The target was a DUF3168 domain-containing protein from Sphingomonadales, possibly a single domain of it.

Target sequence: MTSMDAHFGRPNLLRNKDIRRRGADPLPLLLAQLLLRAGRPTVIDRTTSRPWASALFEGQRHTIWLRFSGAEAQKQKDRLLAGLDDAEWTLPGHFVADIAVDGEGVADEDVWVRLSALTIRDW

The site combined strands and loops and mixed hydrophobic with acidic side chains. The binder was a nanobody of 119 residues, numbered sequentially like the target rather than by an antibody scheme.

Starting binder: QVQLVESGGGLVQAGGSLRLSCAASGSTFNPIAEGWYRQAPGKQRELVATILSSGATDYADSVKGRFTISRDNAKNTVYLQMNSLKPEDTAVYYCRHIGKISGTQRPYWGQGTQVTVSS

Folding the sequences together gives this model.
């Protein structure tokens, strides 16, 4: 966010590798693929993402709320979740290390699911 | 037709050691990451250890310092050395390989091997 760090009096130095690591966020493509699996009129209600870092890995843990509506809601939830562990994802520069349901329920006649997905840079 | 075969599980007393192996059977493709996951009864499957194609490794906090992941690229085999085992480590352990072809990741799972740590 901050483009200058006047507090320290140092110039902002960016290494070439750090610039390259500021590439595309994997979340939009992941969400698009989740929606394709689920089918219309399923929507994404909310997402949050937290940095997930180790000594050598860079990644994010995403929490994704999906909402399924209408007569096919339960079937669409089942279709989304079927084979989720084996799903193929197309995410340039990243891979999905895991993805799983961490909450589900019914609200106002809609079916909802909360997913937890870990994306990690693959370079 | 890729199959991952885990071996090395079993029953061991607390404080003991086991070494899990995960060998690819048939053709393999260029993996970008391999890992070990575990699932205890009634619990969600959790990531235990990861190794990237670069050789970089990472571990869940609960196993750091006790478990070591390694890979023999010539044999397409991934290992998990588990030391100082605790009853809490009891679970089915799954090997996972992830590779990419044309930007699309293809994950593979093993069938699992039981590890039981008695007190």
């Amino acid at each position: 966010m901050t483009s200058m760090d006047a507090h320290f009096g140092r110039p902002n130095l960016l290494r070439n590798k750090d610039i390259r690591r500021r590439g595309a966020d994997p979340l939009p493509l992941l969400l698009a693929q989740l929606l394709l699996r689920a089918g219309r009129p399923t929507v994404i209600d909310r997402t949050t993402s937290r940095p997930w870092a180790s000594a050598l890995f860079e990644g994010q843990r995403h929490t994704i709320w999906l909402r399924f509506s209408g007569a096919e809601a339960q079937k669409q939830k089942d279709r989304l979740l079927a084979g989720l562990d084996d799903a193929e994802w197309t995410l340039p520069g990243h891979f999905v290390a895991d993805i799983a349901v961490d909450g589900e329920g019914v609200a106002d006649e809609d079916v909802w699911v909360r997913l937890s997905a870990l994306t990690i840079r693959d370079w | 037709q890729v199959q991952l075969v885990e071996s090395g599980g079993g029953l061991v007393q607390a404080g003991g050691s086991l070494r899990l192996s995960c060998a690819a059977s048939g053709s393999t493709f260029n993996p970008i990451a391999e890992g070990w996951y575990r699932q205890a009864p009634g619990k969600q499957r959790e990531l235990v250890a990861t190794i990237l194609s670069s050789g970089a490794t990472d571990y869940a906090d609960s196993v750091k310092g006790r478990f070591t992941i390694s890979r023999d690229n010539a044999k397409n085999t991934v290992y998990l050395q588990m030391n100082s085992l605790k009853p809490e480590d009891t679970a089915v352990y799954y090997c996972r390989h992830i590779g990419k072809i044309s930007g699309t990741q293809r994950p593979y799972w093993g069938q699992g091997t039981q590890v039981t740590v008695s007190s």

At the start, the binder's CDR1 and CDR2 loops lay against the target's Phe95 and Phe57. CDR3 ran along target residues 85 to 96 and reached Asp122, while framework residues added polar contacts.

All structures and binding effects here were computed, not measured, and may be mistaken. Each mutant was made from the current lead, initially the starting binder, and its replacements were kept only if it was predicted to bind better.

## Mutant 1

Lys100 to Glu and Thr104 to Asp were introduced in CDR3. Predicted affinity worsened sharply. Lys100 had formed a salt bridge with the target's Asp122 and hydrogen bonds to the backbone of Leu91 and His94, while Thr104 had touched Glu88 and hydrogen-bonded to Thr90. The mutant could not be placed reliably, perhaps because both new carboxylates would face acidic target residues.

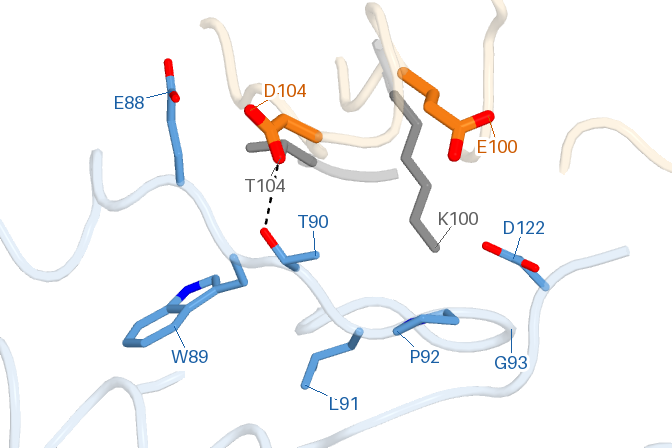
Lys100 to Glu and Thr104 to Asp near the target's Glu88, Thr90 and Asp122, with old side chains gray, new ones orange and target residues blue. In every panel, a dashed line is a polar contact in that particular model; the text follows the consensus of the predictions, so the two can differ.

## Mutant 2

For Ile32 to Leu in CDR1 with Ala56 to Gly in CDR2, the computed call was much better. Leu32 kept the contact with the target's Phe95 and also reached Asp122, while Gly56 gave up alanine's contacts with the target's Leu56 and Phe57. Elsewhere, the binder's Leu47 met Asp98 and its Leu52 met Ile120. Its Thr50 left Phe57, and its Tyr37 and Gln44 lost hydrogen bonds to the target backbone.

Leucine branches farther from the backbone than isoleucine and may have fitted better here, although the replacements were not tested separately. This mutant became the current lead.

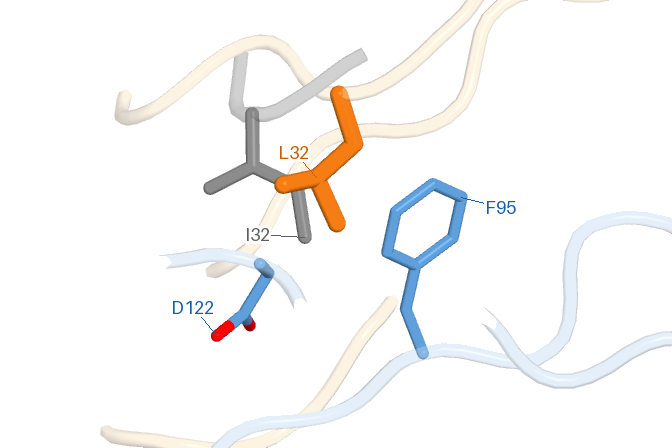
Ile32 to Leu beside the target's Phe95 and Asp122.

## Mutant 3

With Ser54 to Met and Arg96 to Ile in place, predicted binding was far weaker than for the current lead. The binder's Ser54 had only grazed the target's Leu56 and Phe57, whereas Arg96 had hydrogen-bonded to the backbone of Ala97. No dependable binding arrangement emerged. Isoleucine's side chain cannot donate that bond, though the larger methionine could also have interfered.

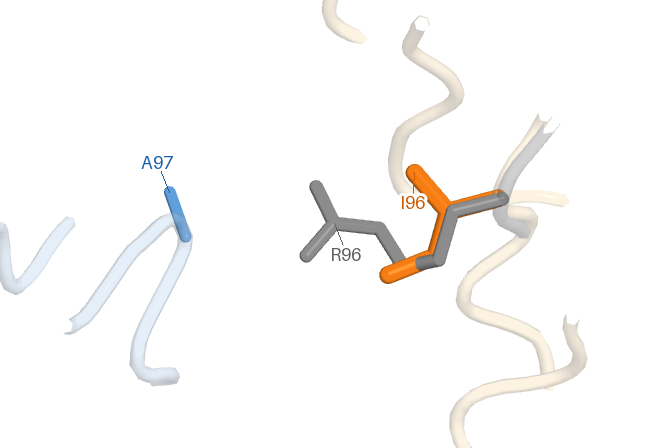
Arg96 to Ile near the target's Ala97, with the mutant laid onto the earlier design's pose.

## Mutant 4

Leu32 to Phe was tried with Thr104 to Ser, and modelled binding dropped steeply. Leu32 had rested against the target's Phe95 and Asp122, and Thr104 against Glu88 and Thr90. The mutant's position on the target was uncertain. A rigid ring may have been too bulky at 32, while serine kept threonine's hydroxyl but lacked its methyl group.

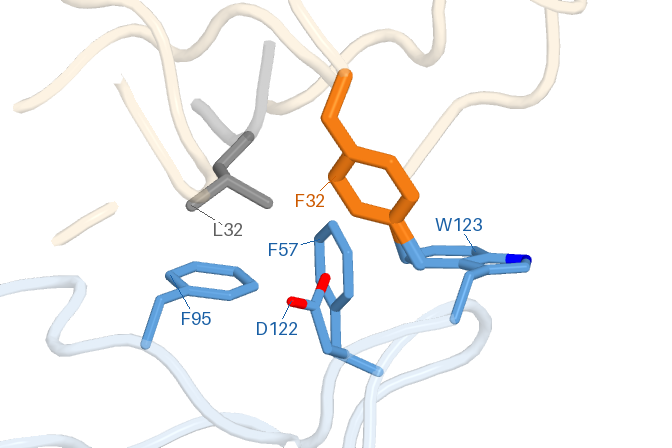
Leu32 to Phe among the target's Phe57, Phe95, Asp122 and Trp123.

## Mutant 5

Following Asp58 to Thr and Arg106 to Ser, the complex was predicted to be much less stable. Thr58 kept aspartate's contact with the target's Trp52 and added Phe57. Ser106 still touched the target's Glu88, but a hydrogen bond replaced arginine's salt bridge.

The binder's Tyr37 and Trp109 lost hydrogen bonds to Asp98 and the Asp85 backbone, respectively, while its Leu52 gained Phe95 and its Arg96 bonded to the Asp85 backbone. Losing the charge pair plausibly contributed to the decline.

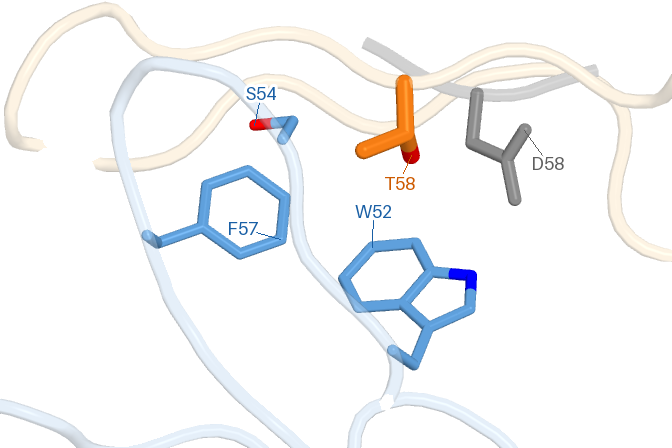
Asp58 to Thr near the target's Trp52, Ser54 and Phe57.

## Mutant 6

The predicted affinity of the mutant carrying Gly56 to Ala and Ser102 to Asp came out about even with the current lead. Neither binder position held a lasting contact before or after. That alanine could return without evident cost hinted that Leu32 explained the gain in mutant 2, although Asp102 complicated the comparison. Neither replacement was kept.

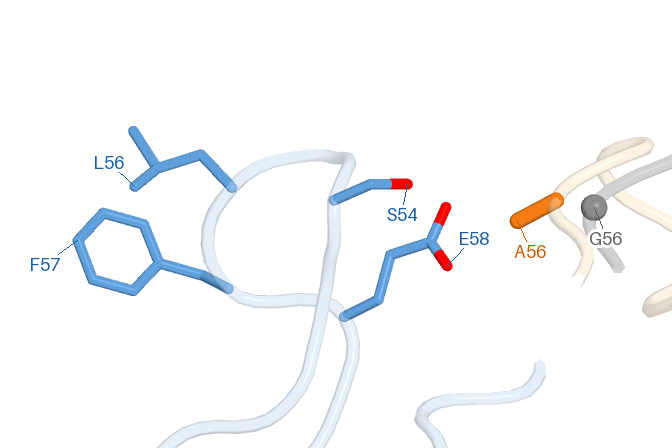
Gly56 to Ala near the target's Ser54, Leu56, Phe57 and Glu58.

## Mutant 7

Arg96 to Val and Gly103 to Ser were introduced together. Computed affinity worsened greatly. Arg96 had bonded to the target's Ala97 backbone, and Gly103 had brushed Trp89, Thr90 and Leu91. The modelled complex was too uncertain to read new contacts from. Valine removed the hydrogen-bond donor, and serine may have restricted a backbone shape that glycine allowed.

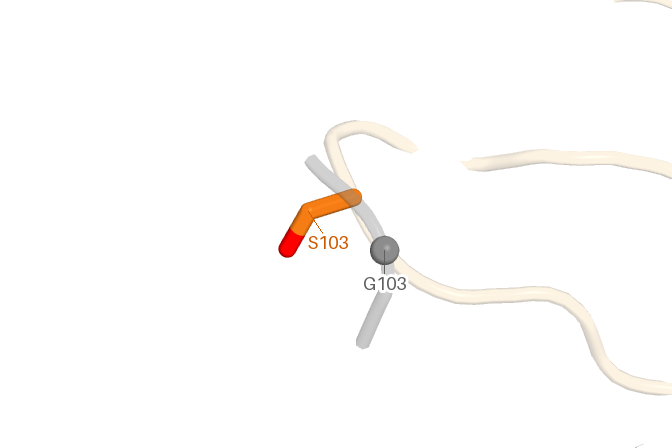
Gly103 to Ser, with no target residue close enough to be drawn.

## Mutant 8

For Arg96 to Tyr with Gln105 to Leu, the predicted call was far worse. The binder's Gln105 had paired backbone to backbone with the target's Trp89, lain against Trp89, Phe95 and Val96, and hydrogen-bonded to the Val96 backbone. No trustworthy pose was found. Leucine lacks glutamine's hydrogen-bonding amide, and tyrosine may have been a poor substitute for the flexible arginine that reached Ala97.

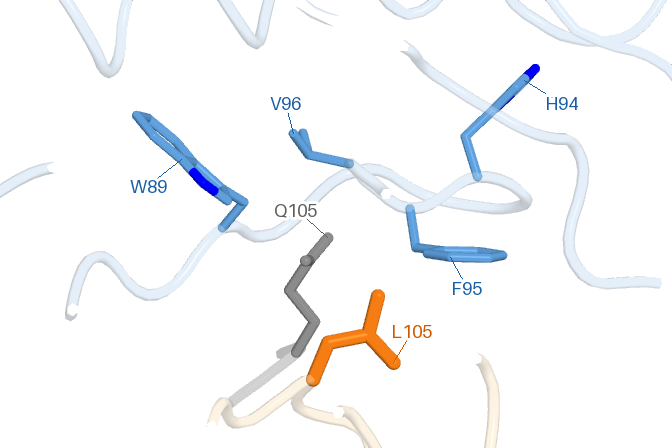
Gln105 to Leu near the target's Trp89, His94, Phe95 and Val96, with the mutant laid onto the earlier design's pose.

## Mutant 9

With Leu32 to Phe and Leu52 to Ile in place, modelled binding was much weaker than for the current lead. Leu32 had touched the target's Phe95 and Asp122, and Leu52 its Phe57 and Ile120. The mutant found no convincing placement. As in mutant 4, Phe32 may have crowded the interface, and isoleucine's different branching could have disturbed the fit at 52.

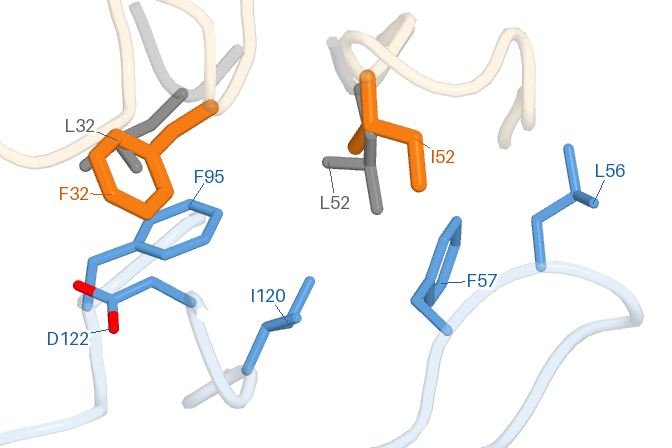
Leu32 to Phe and Leu52 to Ile near the target's Phe57, Phe95 and Ile120, with the mutant laid onto the earlier design's pose.

## Mutant 10

Arg96 to Val was tried with Gly103 to Tyr, and predicted binding fell a long way. Val96 made no consistent contact, so the bond to the target's Ala97 backbone was gone. Tyr103, despite its size, only skimmed Trp89, Thr90 and Leu91, as glycine had. The ring apparently offered nothing to offset the missing arginine.

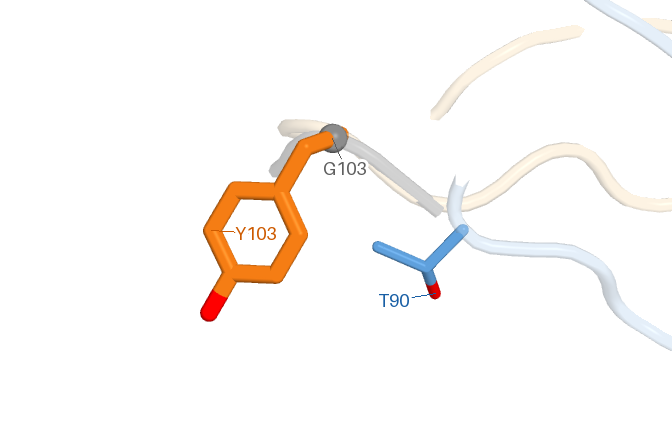
Gly103 to Tyr near the target's Thr90.

## Mutant 11

Following Thr57 to Leu and Arg106 to Asn, the modelled complex was far less stable. Thr57 had made no regular contact, and Leu57 only grazed the target's Trp52. Asn106 hydrogen-bonded to the target's Glu88 but lost arginine's packing and salt bridge. Together with mutant 5, this suggested that a neutral hydrogen bond could not replace the charge pair.

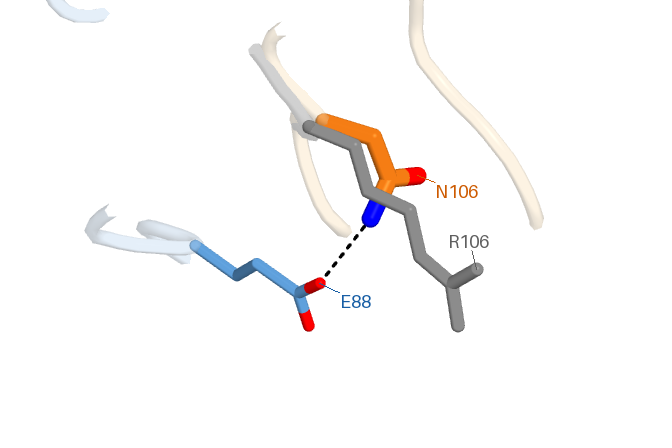
Arg106 to Asn beside the target's Glu88.

## Mutant 12

The computed affinity of the mutant with Asp58 to Asn and Ile98 to Pro came out far behind the current lead. The binder's Asp58 had touched the target's Trp52, and its Ile98 had touched Ala97. The new binding geometry was unresolved. Proline, which removes a backbone hydrogen-bond donor and constrains the chain, may have distorted the base of CDR3.

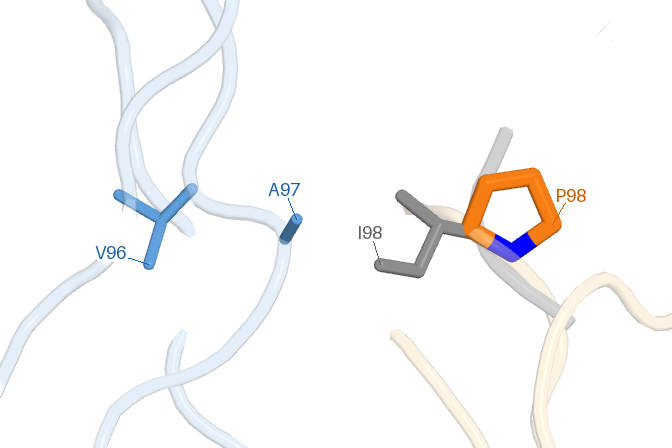
Ile98 to Pro near the target's Val96 and Ala97, with the mutant laid onto the earlier design's pose.

## Mutant 13

Gly56 to Trp and Pro107 to Asn were introduced. Predicted affinity worsened. Trp56 made new contacts with the target's Trp52 and Ser54, and Asn107 traded proline's packing against Asp86 for a hydrogen bond to the Ala87 backbone. The binder's Gln105 lost contact with Phe95, and its Trp109 lost the bond to the Asp85 backbone. Proline's rigidity may have helped hold these neighbors in position.

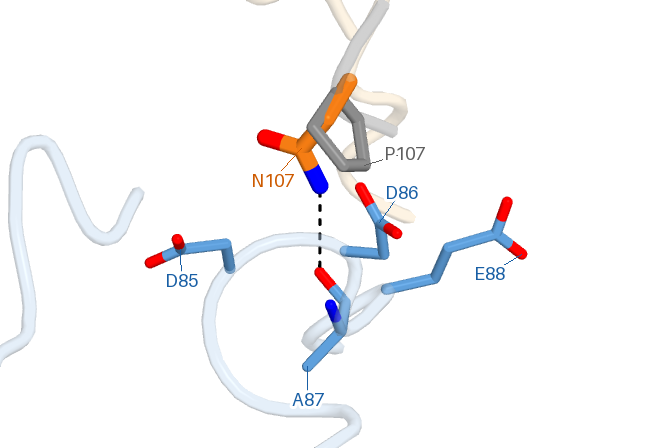
Pro107 to Asn beside the target's Asp85, Asp86, Ala87 and Glu88.

## Mutant 14

For Ser54 to Ala with Pro107 to Asp, the modelled call was much worse. The binder's Ser54 had lightly touched the target's Leu56 and Phe57, and Pro107 had rested on Asp86. The mutant could not be positioned with any certainty. Aspartate both removed proline's constraint and brought negative charge toward an acidic loop, a likely source of repulsion.

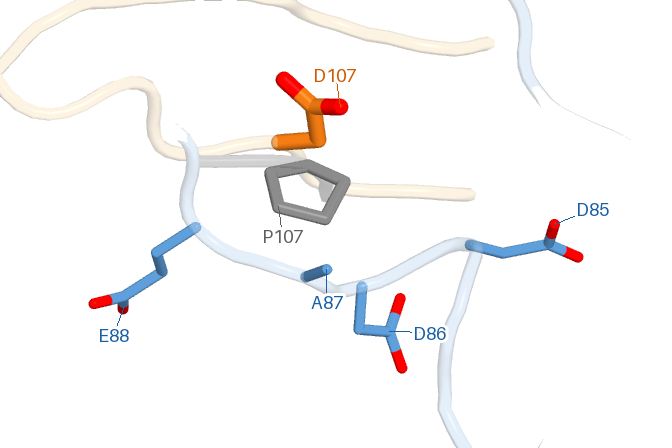
Pro107 to Asp beside the target's Asp85, Asp86, Ala87 and Glu88.

## Mutant 15

With Asp58 to Ile and Gly99 to Leu in place, predicted binding was stronger than for the current lead. Where aspartate had touched the target's Trp52, Ile58 nestled against Phe57 and Leu118. Position 99 had no persistent contact either way. The binder's Tyr37 regained its bond to the Ala97 backbone, and its Ser54 bonded to the backbone of the target's Leu56.

A nonpolar side chain against a hydrophobic patch was a plausible explanation, though an indirect effect of Leu99 remained possible. This mutant became the current lead.

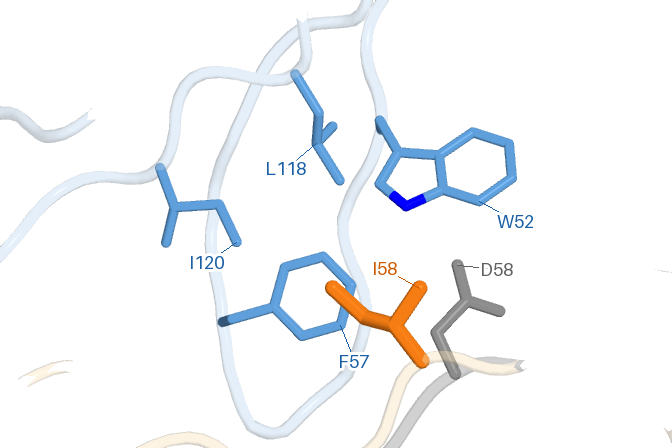
Asp58 to Ile among the target's Trp52, Phe57, Leu118 and Ile120.

## Mutant 16

Leu32 to Ile and Ile58 to Asp, both reversions, were tried, and computed binding dropped heavily. Ile32 touched the target's Phe95 as leucine had, so contacts revealed little there. Asp58 formed a salt bridge with the target's Arg61 but abandoned Phe57 and Leu118. The binder's Ser54 lost its bond to Leu56, and its Arg106 lost packing against Glu88. The new charge pair apparently could not cover these losses.

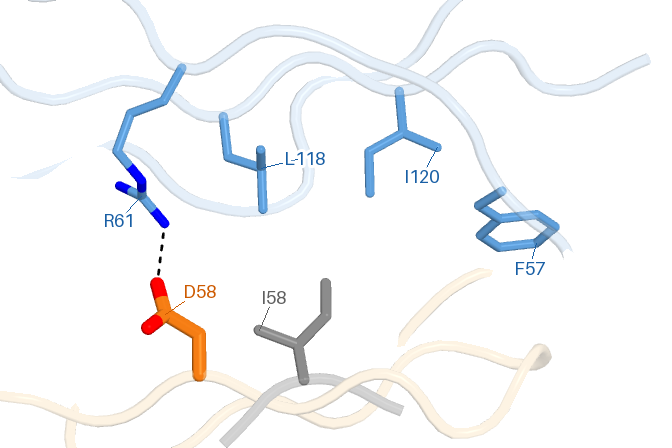
Ile58 to Asp near the target's Phe57, Arg61, Leu118 and Ile120.

## Mutant 17

Following Leu52 to Asn and Gly103 to Ser, the complex was predicted to be much less stable. Leu52 had contacted the target's Phe57, Phe95 and Ile120, but Asn52 kept only Phe95, and Ser103 merely brushed Trp89 and Thr90. The binder shifted: its Ile58 exchanged Phe57 for Ile120, its Gln105 bonded to the His94 backbone, and its Tyr37 and Ser54 lost bonds to Asp98 and Leu56. A polar amide probably suited this hydrophobic cluster poorly.

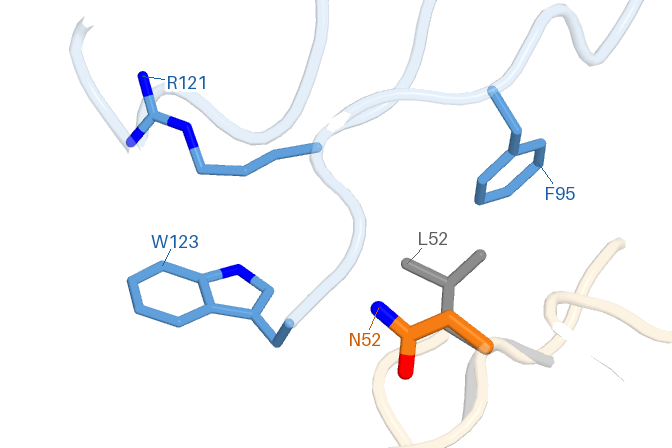
Leu52 to Asn with the target's Phe95, Arg121 and Trp123, the old binder laid onto the new pose.

## The resulting design

Mutant 15 was the best overall, carrying Ile32 to Leu, Ala56 to Gly, Asp58 to Ile and Gly99 to Leu. It was predicted to bind far better than the starting binder, with a confidently modelled interface.

Final binder: QVQLVESGGGLVQAGGSLRLSCAASGSTFNPLAEGWYRQAPGKQRELVATILSSGGTIYADSVKGRFTISRDNAKNTVYLQMNSLKPEDTAVYYCRHILKISGTQRPYWGQGTQVTVSS

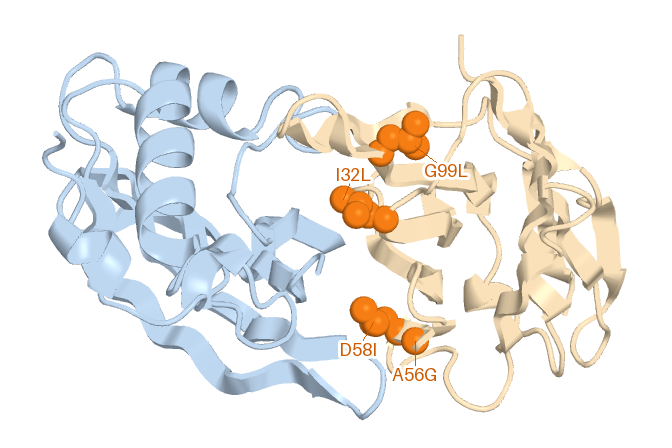
The final complex, with the target pale blue, the binder pale orange and side chains that differ from the start as orange spheres.

## What the predictions favored

Because replacements came in pairs, each preference was an inference. The predictions favored aliphatic side chains over the target's hydrophobic patch: binder Leu32 on Phe95, Leu52 among Phe57, Phe95 and Ile120, and Ile58 on Phe57 and Leu118. Shape seemed to matter too, since mutants with phenylalanine at 32 or isoleucine at 52 fared poorly.

In CDR3, they favored positive charge facing target acids, with Lys100 at Asp122 and Arg106 at Glu88. They also favored retaining the binder's Arg96 and Gln105 for hydrogen bonds to the target backbone, Thr104 for Thr90, and the compact Pro107 against Asp86. Binder positions 56 and 102 appeared more tolerant.

The changes to avoid, by these predictions, were acids at binder positions 100, 104 and 107, neutral replacements for Arg96 or Arg106, proline at 98, side chains at Gly103, and polar residues at 52 or 58, where the target offered a hydrophobic surface.